A lone glycine sits amid a run of acidic residues in a loop of the target, an OmpA family protein from an unclassified Roseateles. The binder is a nanobody of 117 residues, and each step tests one or two swaps against the parent sequence, the best design up to that point. All structures and outcomes here are computed predictions of the interface, not measurements.

Target sequence: MKYLTRFLLPLLLLLLAACQQLPPAPSAAPPRWTEAQVQALRSLGFSSEDGEEWSLNLAASLLFDFDSERLKPQQMQQLEQVGRTLAGVGVPGLRIEGHSDNVGDADYNRRLSLRRAGSVAQALAAAGLQADKLPTQGFGSAKPIADNASESGRAQNRRVVLIAPSL

Starting nanobody: QVQLQESGGGLVQPGGSLRLSCAASGSSISLYRVGWYRQAPGKQREPVAISSRRGTTYYAEPVKGRFTISRDNAQNKVYLQMNSLKPEDTAVYYCWLRPTVTEASSWGQGTQVTVSS

Co-folded model of the target and the binder:
């Protein structure tokens, strides 16, 4: 009779554990970037107002020659490093937006801004971010961040923006 | 175009409280990150409190535990409750909205907060 009581106690504990496998659903917190992801984003020059959506503005004059979507070779290498670093910390992808100032033809600027976003996306995809995780858009002059009346403002508007969207 | 109007600034003694209000018009604040920035004399404009579109709040270290941001999406208003005010909180306070990091910010005209004995 001593051996039957030894086996009944472990079985009872297993049954109690099974009854406790359906706890009340915890209050779900929204997903957050890990500390490693935040450090990688910051080290690459990304910024955020709320810690949820991160961005990096790249001046068009840094990336491209005038009226071109072809990346300068040094900037292609830097974008590949960005892609490698972000992939290495598990950032799933980026949204890539092209923007222009308000000078010249609006439809041409919209199309050029899209092609520029595409060139940046290709460089990022070569480095380990998946191409289907790198959506591109071209906005031309539709979304200014600075005053188009001054050259300083126009230079700020001529940009490609890398966006790590809210998780 | 979103328009912002602040109210509730003024003169208050150290240790006092103020509640800033920002009324938004032209769009629903539910589409935006919202917040409060401040600019003290001789300093750059700095973030004070931010509410994400999901309602997660972020505070600058000097105000953490003393200030509370809230939003009322139904009334299209943003609030800043400021408790235990200190002279270093003296600044012009600006309401701020931004839909995405790639679009321009919208700013109010500012409201003066002065903490002085």
């Amino acid at each position: 009779m001593k051996y039957l009581t030894r086996f009944l106690l472990p079985l009872l504990l297993l049954l109690l554990a099974a009854c406790q496998q359906l706890p009340p659903a915890p209050s779900a917190a929204p997903p957050r970037w890990t500390e490693a992801q935040v450090q990688a984003l910051r080290s690459l020059g990304f910024s955020s107002e709320d810690g949820e959506e991160w961005s990096l503005n790249l001046a068009a004059s840094l990336l491209f020659d005038f009226d071109s979507e072809r990346l300068k070779p040094q900037q292609m290498q830097q974008l590949e490093q960005v892609g490698r670093t972000l992939a290495g910390v598990g950032v799933p992808g980026l949204r890539i937006e092209g923007h222009s100032d308000n000078v010249g033809d609006a439809d041409y600027n919209r199309r050029l801004s899209l092609r520029r976003a595409g060139s940046v996306a290709q460089a990022l995809a070569a480095a380990g971010l998946q191409a289907d995780k790198l959506p591109t858009q071209g906005f031309g002059s539709a979304k200014p961040i600075a005053d188009n009346a001054s050259e300083s403002g126009r230079a700020q508007n001529r940009r490609v923006v890398l966006i790590a969207p809210s998780l | 175009q979103v328009q912002l109007q602040e109210s509730g600034g003024g003169l208050v003694q150290p240790g006092g409280s103020l509640r800033l209000s920002c009324a938004a018009s032209g769009s629903s604040i539910s589409l935006y990150r919202v917040g409060w920035y401040r600019q003290a004399p001789g300093k750059q404009r700095e973030p004070v409190a931010i509410s994400s579109r999901r309602g997660t709040t972020y505070y600058a270290e000097p105000v953490k535990g003393r200030f509370t941001i809230s939003r009322d999406n139904a009334q299209n208003k943003v609030y800043l409750q400021m408790n235990s005010l200190k002279p270093e909180d003296t600044a012009v306070y600006y309401c701020w909205l931004r839909p995405t990091v790639t679009e321009a910010s919208s700013w109010g005209q500012g409201t003066q907060v002065t903490v002085s004995s």

Residues are numbered sequentially along each chain, not by an antibody scheme, and every swap is in the binder. The starting nanobody cannot be placed on the target with confidence.

## Step 1: Thr102Val

The Thr102Val variant, altered in CDR3, is predicted to bind less tightly than the parent sequence. Valine keeps the branched shape of threonine but replaces its hydroxyl with a methyl group. Neither design has a reliable placement, so no particular contact explains the loss. Thr102 stays.

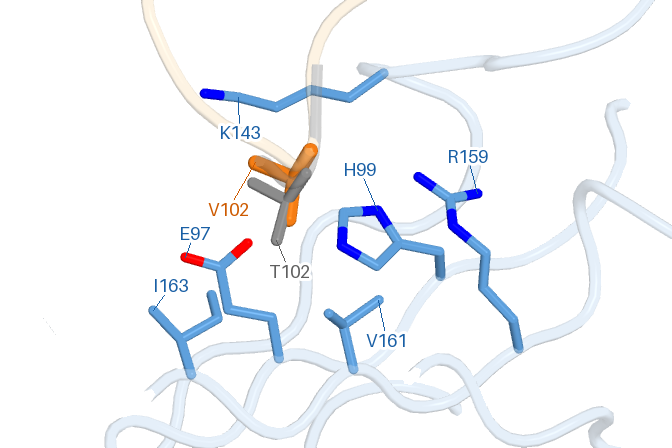
Thr102Val, with the old side chain in gray, the new one in orange, and target residues including Glu97, Val161 and Ile163 in blue. These views use one predicted model apiece and draw its polar contacts as dashes; the text goes by what most predictions agree on, which may be fewer bonds.

## Step 2: Ser52Arg

With Ser52Arg in CDR2, the predicted affinity trails that of the parent sequence. A small hydroxyl side chain gives way to a long cationic one, and the complex remains poorly defined. Bulk may be the difficulty, although there are no dependable contacts to confirm it. The swap is dropped.

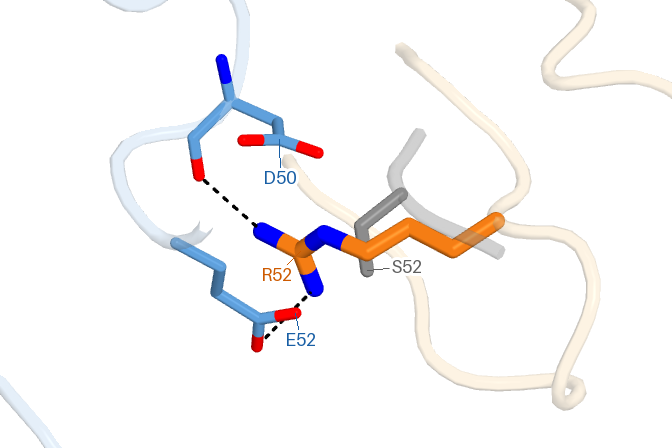
Ser52Arg beside target Asp50 and Glu52.

## Step 3: Tyr58Phe

Tyr58Phe, also in CDR2, leaves predicted binding about as it is. The variant does take up a defined position, with the phenyl ring resting against target Asp50. That contact brings no clear advantage, and the parent sequence keeps its tyrosine.

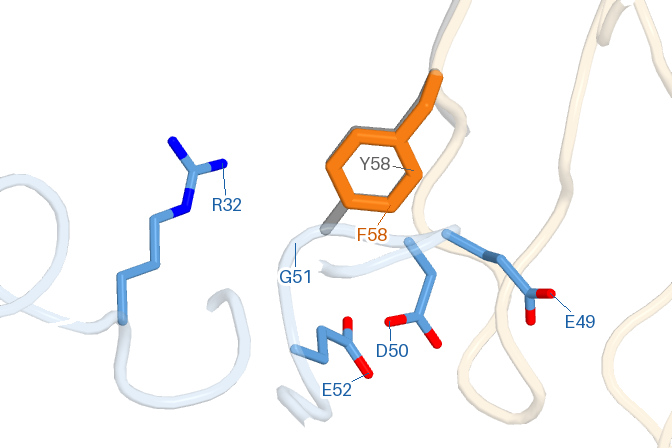
Tyr58Phe with target Arg32 and the loop from Glu49 to Glu52.

## Step 4: Thr100Ser

In a word, the forecast for Thr100Ser in CDR3 is better. The nanobody now settles into a credible position, in which Ser100 only grazes target Glu53. Elsewhere in this complex, binder Arg33 forms salt bridges with target Asp50 and Glu53, and binder Arg98 pairs with target Glu49.

So light a touch from the serine hardly explains the gain. Removing a methyl group while keeping the hydroxyl may let CDR3 sit more comfortably beside the acidic loop. Ser100 is carried forward.

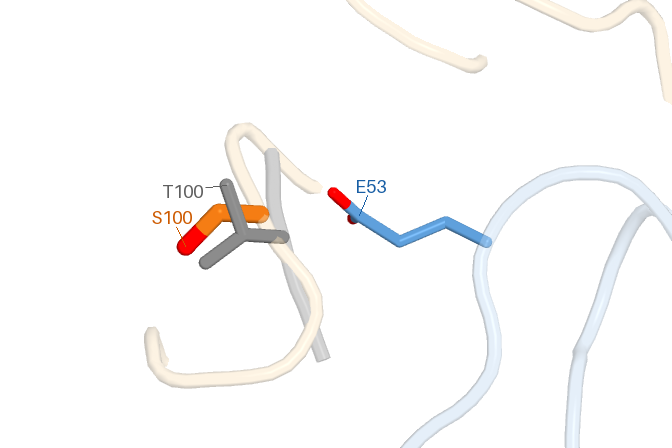
Thr100Ser next to target Glu53.

## Step 5: Tyr59Trp

The modelled interface with Tyr59Trp in CDR2 is likely about as good as that of the parent sequence. Neither aromatic side chain holds a lasting contact with the target. Binder Arg33 exchanges its salt bridge to target Asp50 for one to Glu49, plausibly an even trade between neighbouring carboxylates. Tyr59 is retained.

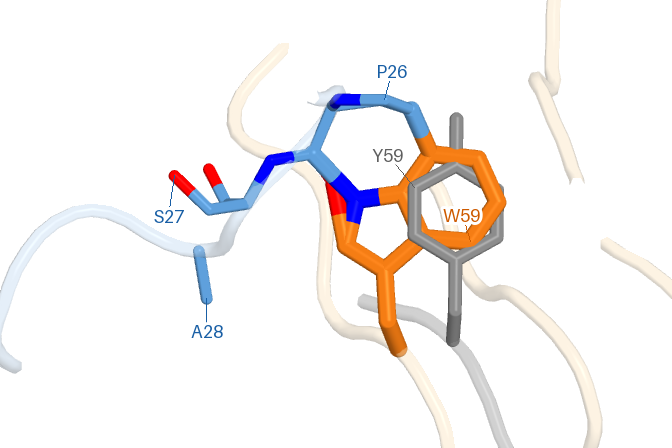
Tyr59Trp with target Pro26, Ser27 and Ala28.

## Step 6: Arg53His

The Arg53His variant, changed in CDR2, is expected to bind less tightly than the parent sequence. Binder Arg53 has no persistent partner on the target, yet with histidine the placement becomes uncertain. Direct contacts do not account for this. Histidine is mostly uncharged at neutral pH, so one possibility is a weaker long-range attraction to the acidic loop. The arginine stays.

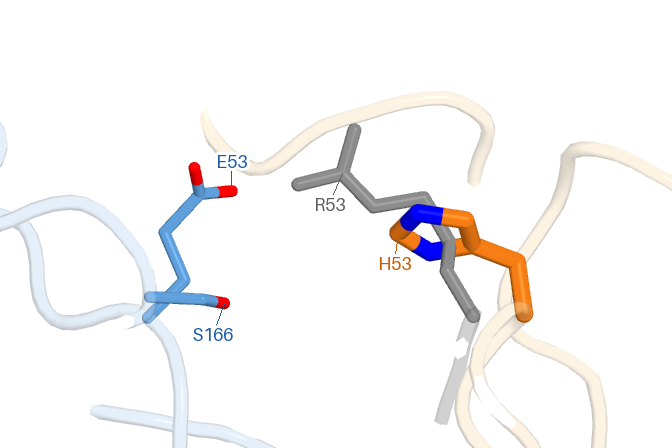
Arg53His in the binder, with Glu53 and Ser166 of the target.

## Step 7: Thr57Phe and Arg98His

The predicted affinity conferred by Thr57Phe in CDR2 and Arg98His in CDR3 falls far below that of the parent sequence. Before the swaps, Thr57 makes no consistent target contact, while Arg98 forms a salt bridge with target Glu49. Afterwards no convincing complex emerges.

Histidine lacks both the reach and the dependable charge of arginine, which makes loss of the bridge a reasonable explanation. The bulky phenylalanine could also interfere, and the two effects cannot be separated. Both swaps are discarded.

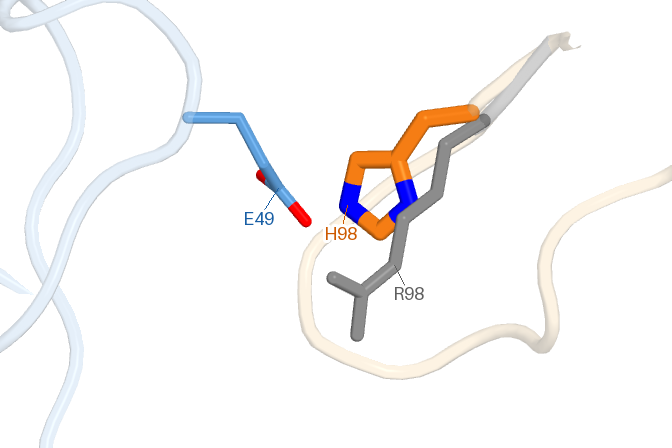
Arg98His near target Glu49, with the variant laid onto the parent's pose.

## Step 8: Arg33Lys

Arg33Lys in CDR1 strengthens predicted binding. Arginine bridges target Asp50 and Glu53, whereas lysine bridges Glu49 and Glu53 and lies against Asp50. A backbone hydrogen bond between binder Thr102 and target Arg159 disappears.

The charge is unchanged, so the gain probably reflects geometry. A compact ammonium group on a flexible chain may fit among these carboxylates better than a broad, flat guanidinium group. Lys33 joins the parent sequence.

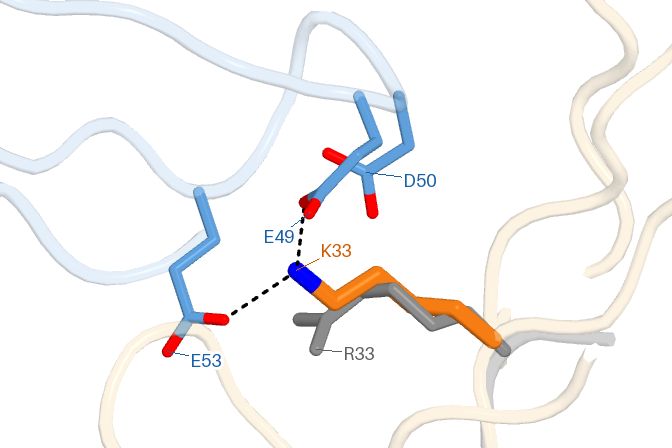
Arg33Lys among target Glu49, Asp50 and Glu53.

## Step 9: Ser52Thr

Put briefly, the prediction for Ser52Thr in CDR2 is far worse. In the parent sequence, Ser52 nestles against target Asp50 and hydrogen bonds to Glu52. With threonine the nanobody loses its defined position, even though a hydroxyl is still available.

Taken with the earlier result for arginine, this suggests that the position has little room for anything larger than serine. Ser52 remains.

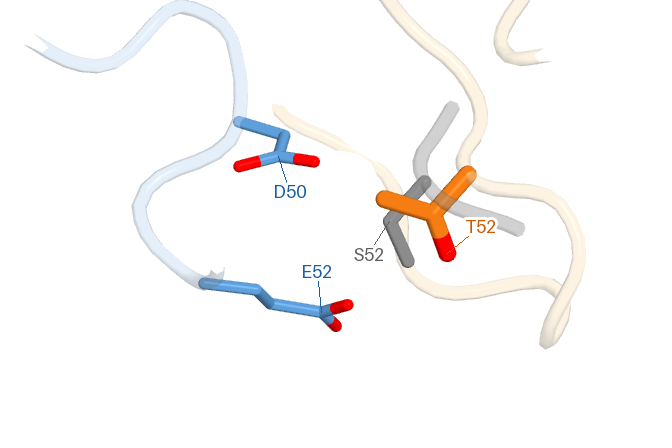
Ser52Thr with target Asp50 and Glu52.

## Step 10: Tyr58Trp

The computed interface for Tyr58Trp in CDR2 is likely far worse than that of the parent sequence. Tyr58 has no stable target contact to lose, but the tryptophan variant cannot be placed reliably. Since phenylalanine is tolerated in the starting design, the larger indole ring may be crowding the acidic loop or neighbouring binder residues. The swap is not kept.

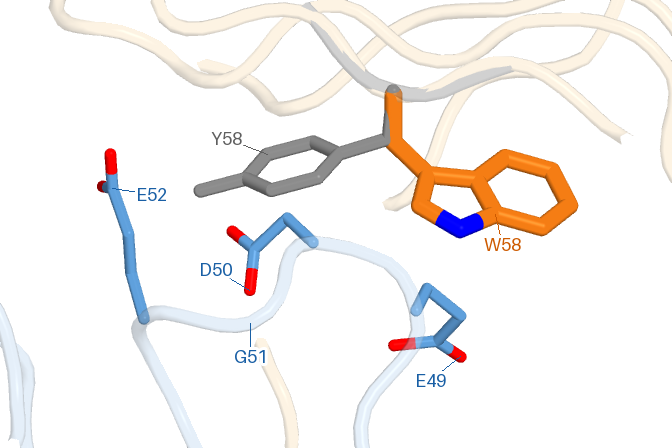
Tyr58Trp laid onto the parent's pose, beside target residues Glu49 to Glu52.

## Step 11: Trp96Glu

The Trp96Glu variant, altered at the base of CDR3, is predicted to bind much less tightly than the parent sequence. Trp96 lies against target Glu49, and its replacement leaves the complex unresolved. The swap removes a broad packing surface and introduces a negative charge where it would face a target carboxylate. Either change could be costly, and Trp96 is retained.

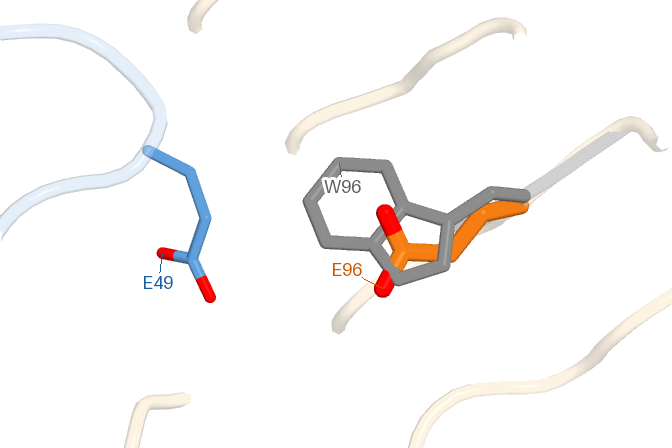
Trp96Glu near target Glu49, with the variant superimposed on the parent's pose.

## Step 12: Tyr58Val

The modelled affinity conferred by Tyr58Val in CDR2 exceeds that of the parent sequence. Valine presses against target Asp50, where tyrosine has no steady hold, and nearby binder Thr56 gains packing against target Glu52.

Phenylalanine also reaches Asp50 without a benefit, though in an earlier background, so that contact alone may not be the reason. The three replacements together suggest that a smaller side chain lets this part of CDR2 lie closer to the loop. Val58 is carried forward.

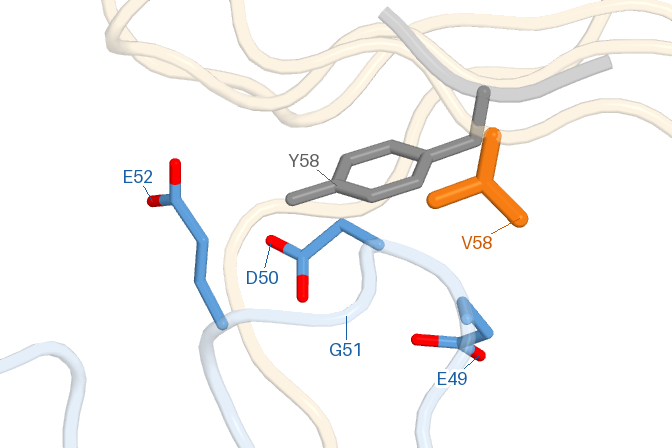
Tyr58Val with target Glu49, Asp50, Gly51 and Glu52.

## Step 13: Thr56Val and Ser100Pro

Together, Thr56Val in CDR2 and Ser100Pro in CDR3 greatly weaken predicted binding. In the parent sequence, Thr56 hydrogen bonds to target Arg32 and Glu52 and also packs against the latter, while Ser100 brushes target Glu53. The variant has no trustworthy placement.

Valine cannot make the hydrogen bonds of a threonine hydroxyl, and proline both removes a hydroxyl and restricts the backbone. Either swap or both could be responsible, and neither is kept.

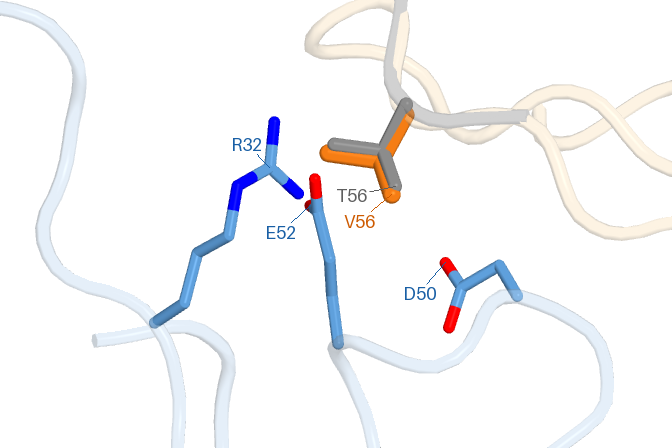
Thr56Val laid onto the parent's pose, with target Arg32, Asp50 and Glu52.

## Step 14: Ser100Ile

In short, Ser100Ile in CDR3 is predicted to be far worse. Serine makes only glancing contact with target Glu53, yet with isoleucine the whole arrangement becomes doubtful. Isoleucine and threonine both branch at the beta carbon, and both fare worse than serine. The likely inference is that this position tolerates little bulk close to the backbone. Ser100 stays.

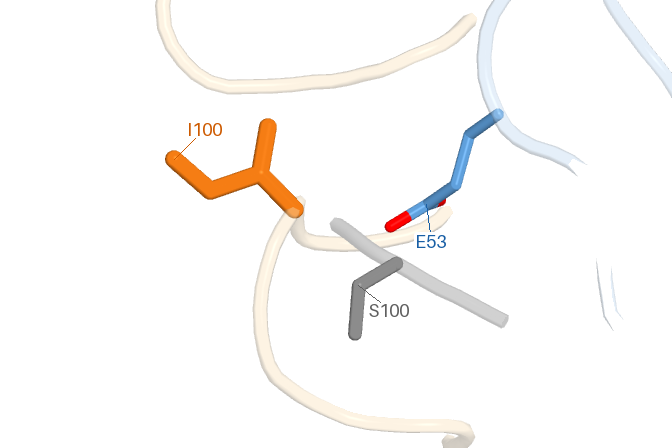
Ser100Ile near target Glu53, with the variant superimposed on the parent's pose.

## Step 15: Pro99Arg and Glu103Asp

With Pro99Arg and Glu103Asp, both in CDR3, the computed interface is likely far better than that of the parent sequence. Neither proline nor arginine at position 99 keeps in contact with the target. Asp103 preserves the salt bridge that glutamate makes to target Lys143, though the shorter side chain no longer packs against it.

The new contacts appear elsewhere. Binder Ser100 now hydrogen bonds to target Glu53 and Arg95, and binder Lys33 adds packing against target Glu49. Meanwhile, binder Val101 and Thr102 give up their packing against target Ser55 and Ile163, respectively.

This pattern suggests that CDR3 reseats itself. Release of the proline constraint, the added positive charge and the shorter link to Lys143 could each contribute, but neither swap is tested alone. Both enter the parent sequence.

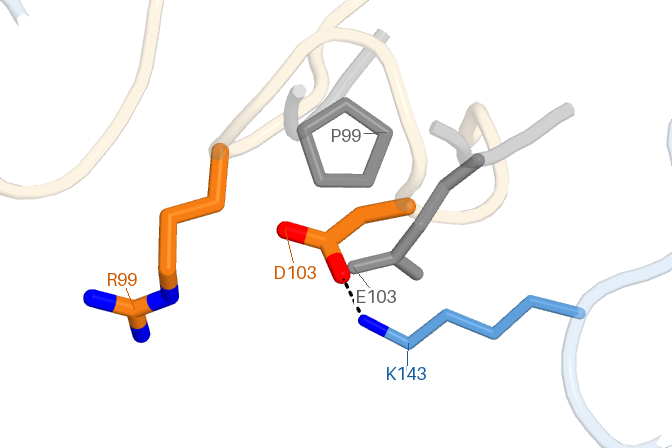
Glu103Asp and Pro99Arg, shown with target Lys143.

## Step 16: Ser52Thr and Asp103Ser

The variant with Ser52Thr in CDR2 and Asp103Ser in CDR3 is expected to bind far less tightly than the parent sequence. Thr52 reproduces the contacts of serine, lying against target Asp50 and Glu52 and hydrogen bonding to Glu52. Ser103, however, loses the salt bridge to target Lys143 and finds no other partner.

Binder Lys33 gains a salt bridge to target Asp50 but stops packing against Asp50 and Glu53. Binder Ile50 also loses its packing against target Asp50, while binder Val101 regains contact with target Ser55.

The missing bridge to Lys143 is a plausible cost. Yet Ser52Thr alone is very damaging in step 9, so the loss cannot be assigned to Asp103Ser. Neither swap is adopted.

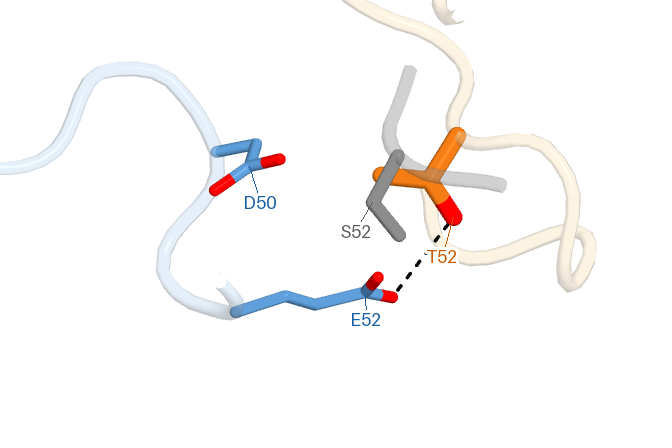
Ser52Thr beside target Asp50 and Glu52.

## The resulting design

The best design is the one from step 15, which carries Arg33Lys, Tyr58Val, Pro99Arg, Thr100Ser and Glu103Asp. Its predicted binding is far better than that of the starting nanobody, and its interface is modelled with confidence.

Final sequence: QVQLQESGGGLVQPGGSLRLSCAASGSSISLYKVGWYRQAPGKQREPVAISSRRGTTVYAEPVKGRFTISRDNAQNKVYLQMNSLKPEDTAVYYCWLRRSVTDASSWGQGTQVTVSS

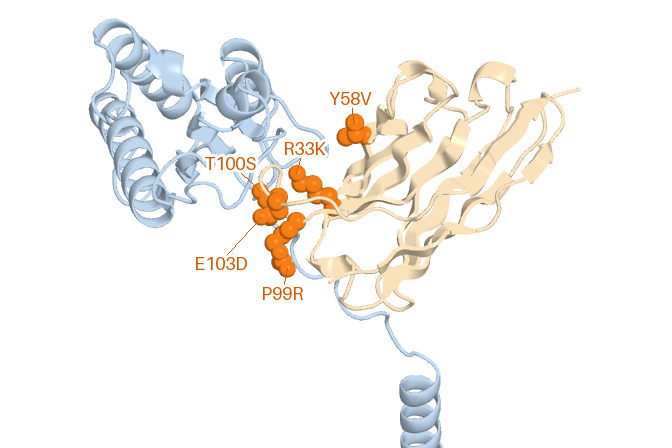
The whole final complex, with the target in pale blue, the binder in pale orange and the side chains that differ from the start as orange spheres.

## What the target asks of a binder

The predictions favor a binder that meets the target's acidic loop with well-placed positive charges and small hydroxyl groups. Binder Lys33 pairs with target Glu49 and Glu53, Arg98 with Glu49, and Arg54 with Glu52. Binder Ser52 and Thr56 hydrogen bond to target Glu52, while binder Ile50, Val58 and Trp96 supply packing along target Glu49 and Asp50.

CDR3 extends the interface onto the target's strands. Its Ser100 links target Glu53 and Arg95, its Val101 rests on target Ile163, and its Thr102 hydrogen bonds to target Glu97 while touching Val161. Binder Asp103 offers a negative charge to target Lys143 in a further loop, and is favored in combination with Arg99.

The modelled preferences are for serine at binder positions 52 and 100, lysine at 33, threonine at 102, and a compact nonpolar side chain at 58. They argue against added bulk at 52, 58 or 100, an acid in place of Trp96, and histidine in place of Arg53. Keeping Thr56, Arg98 and an acid at 103 also looks prudent, although that evidence comes only from paired swaps.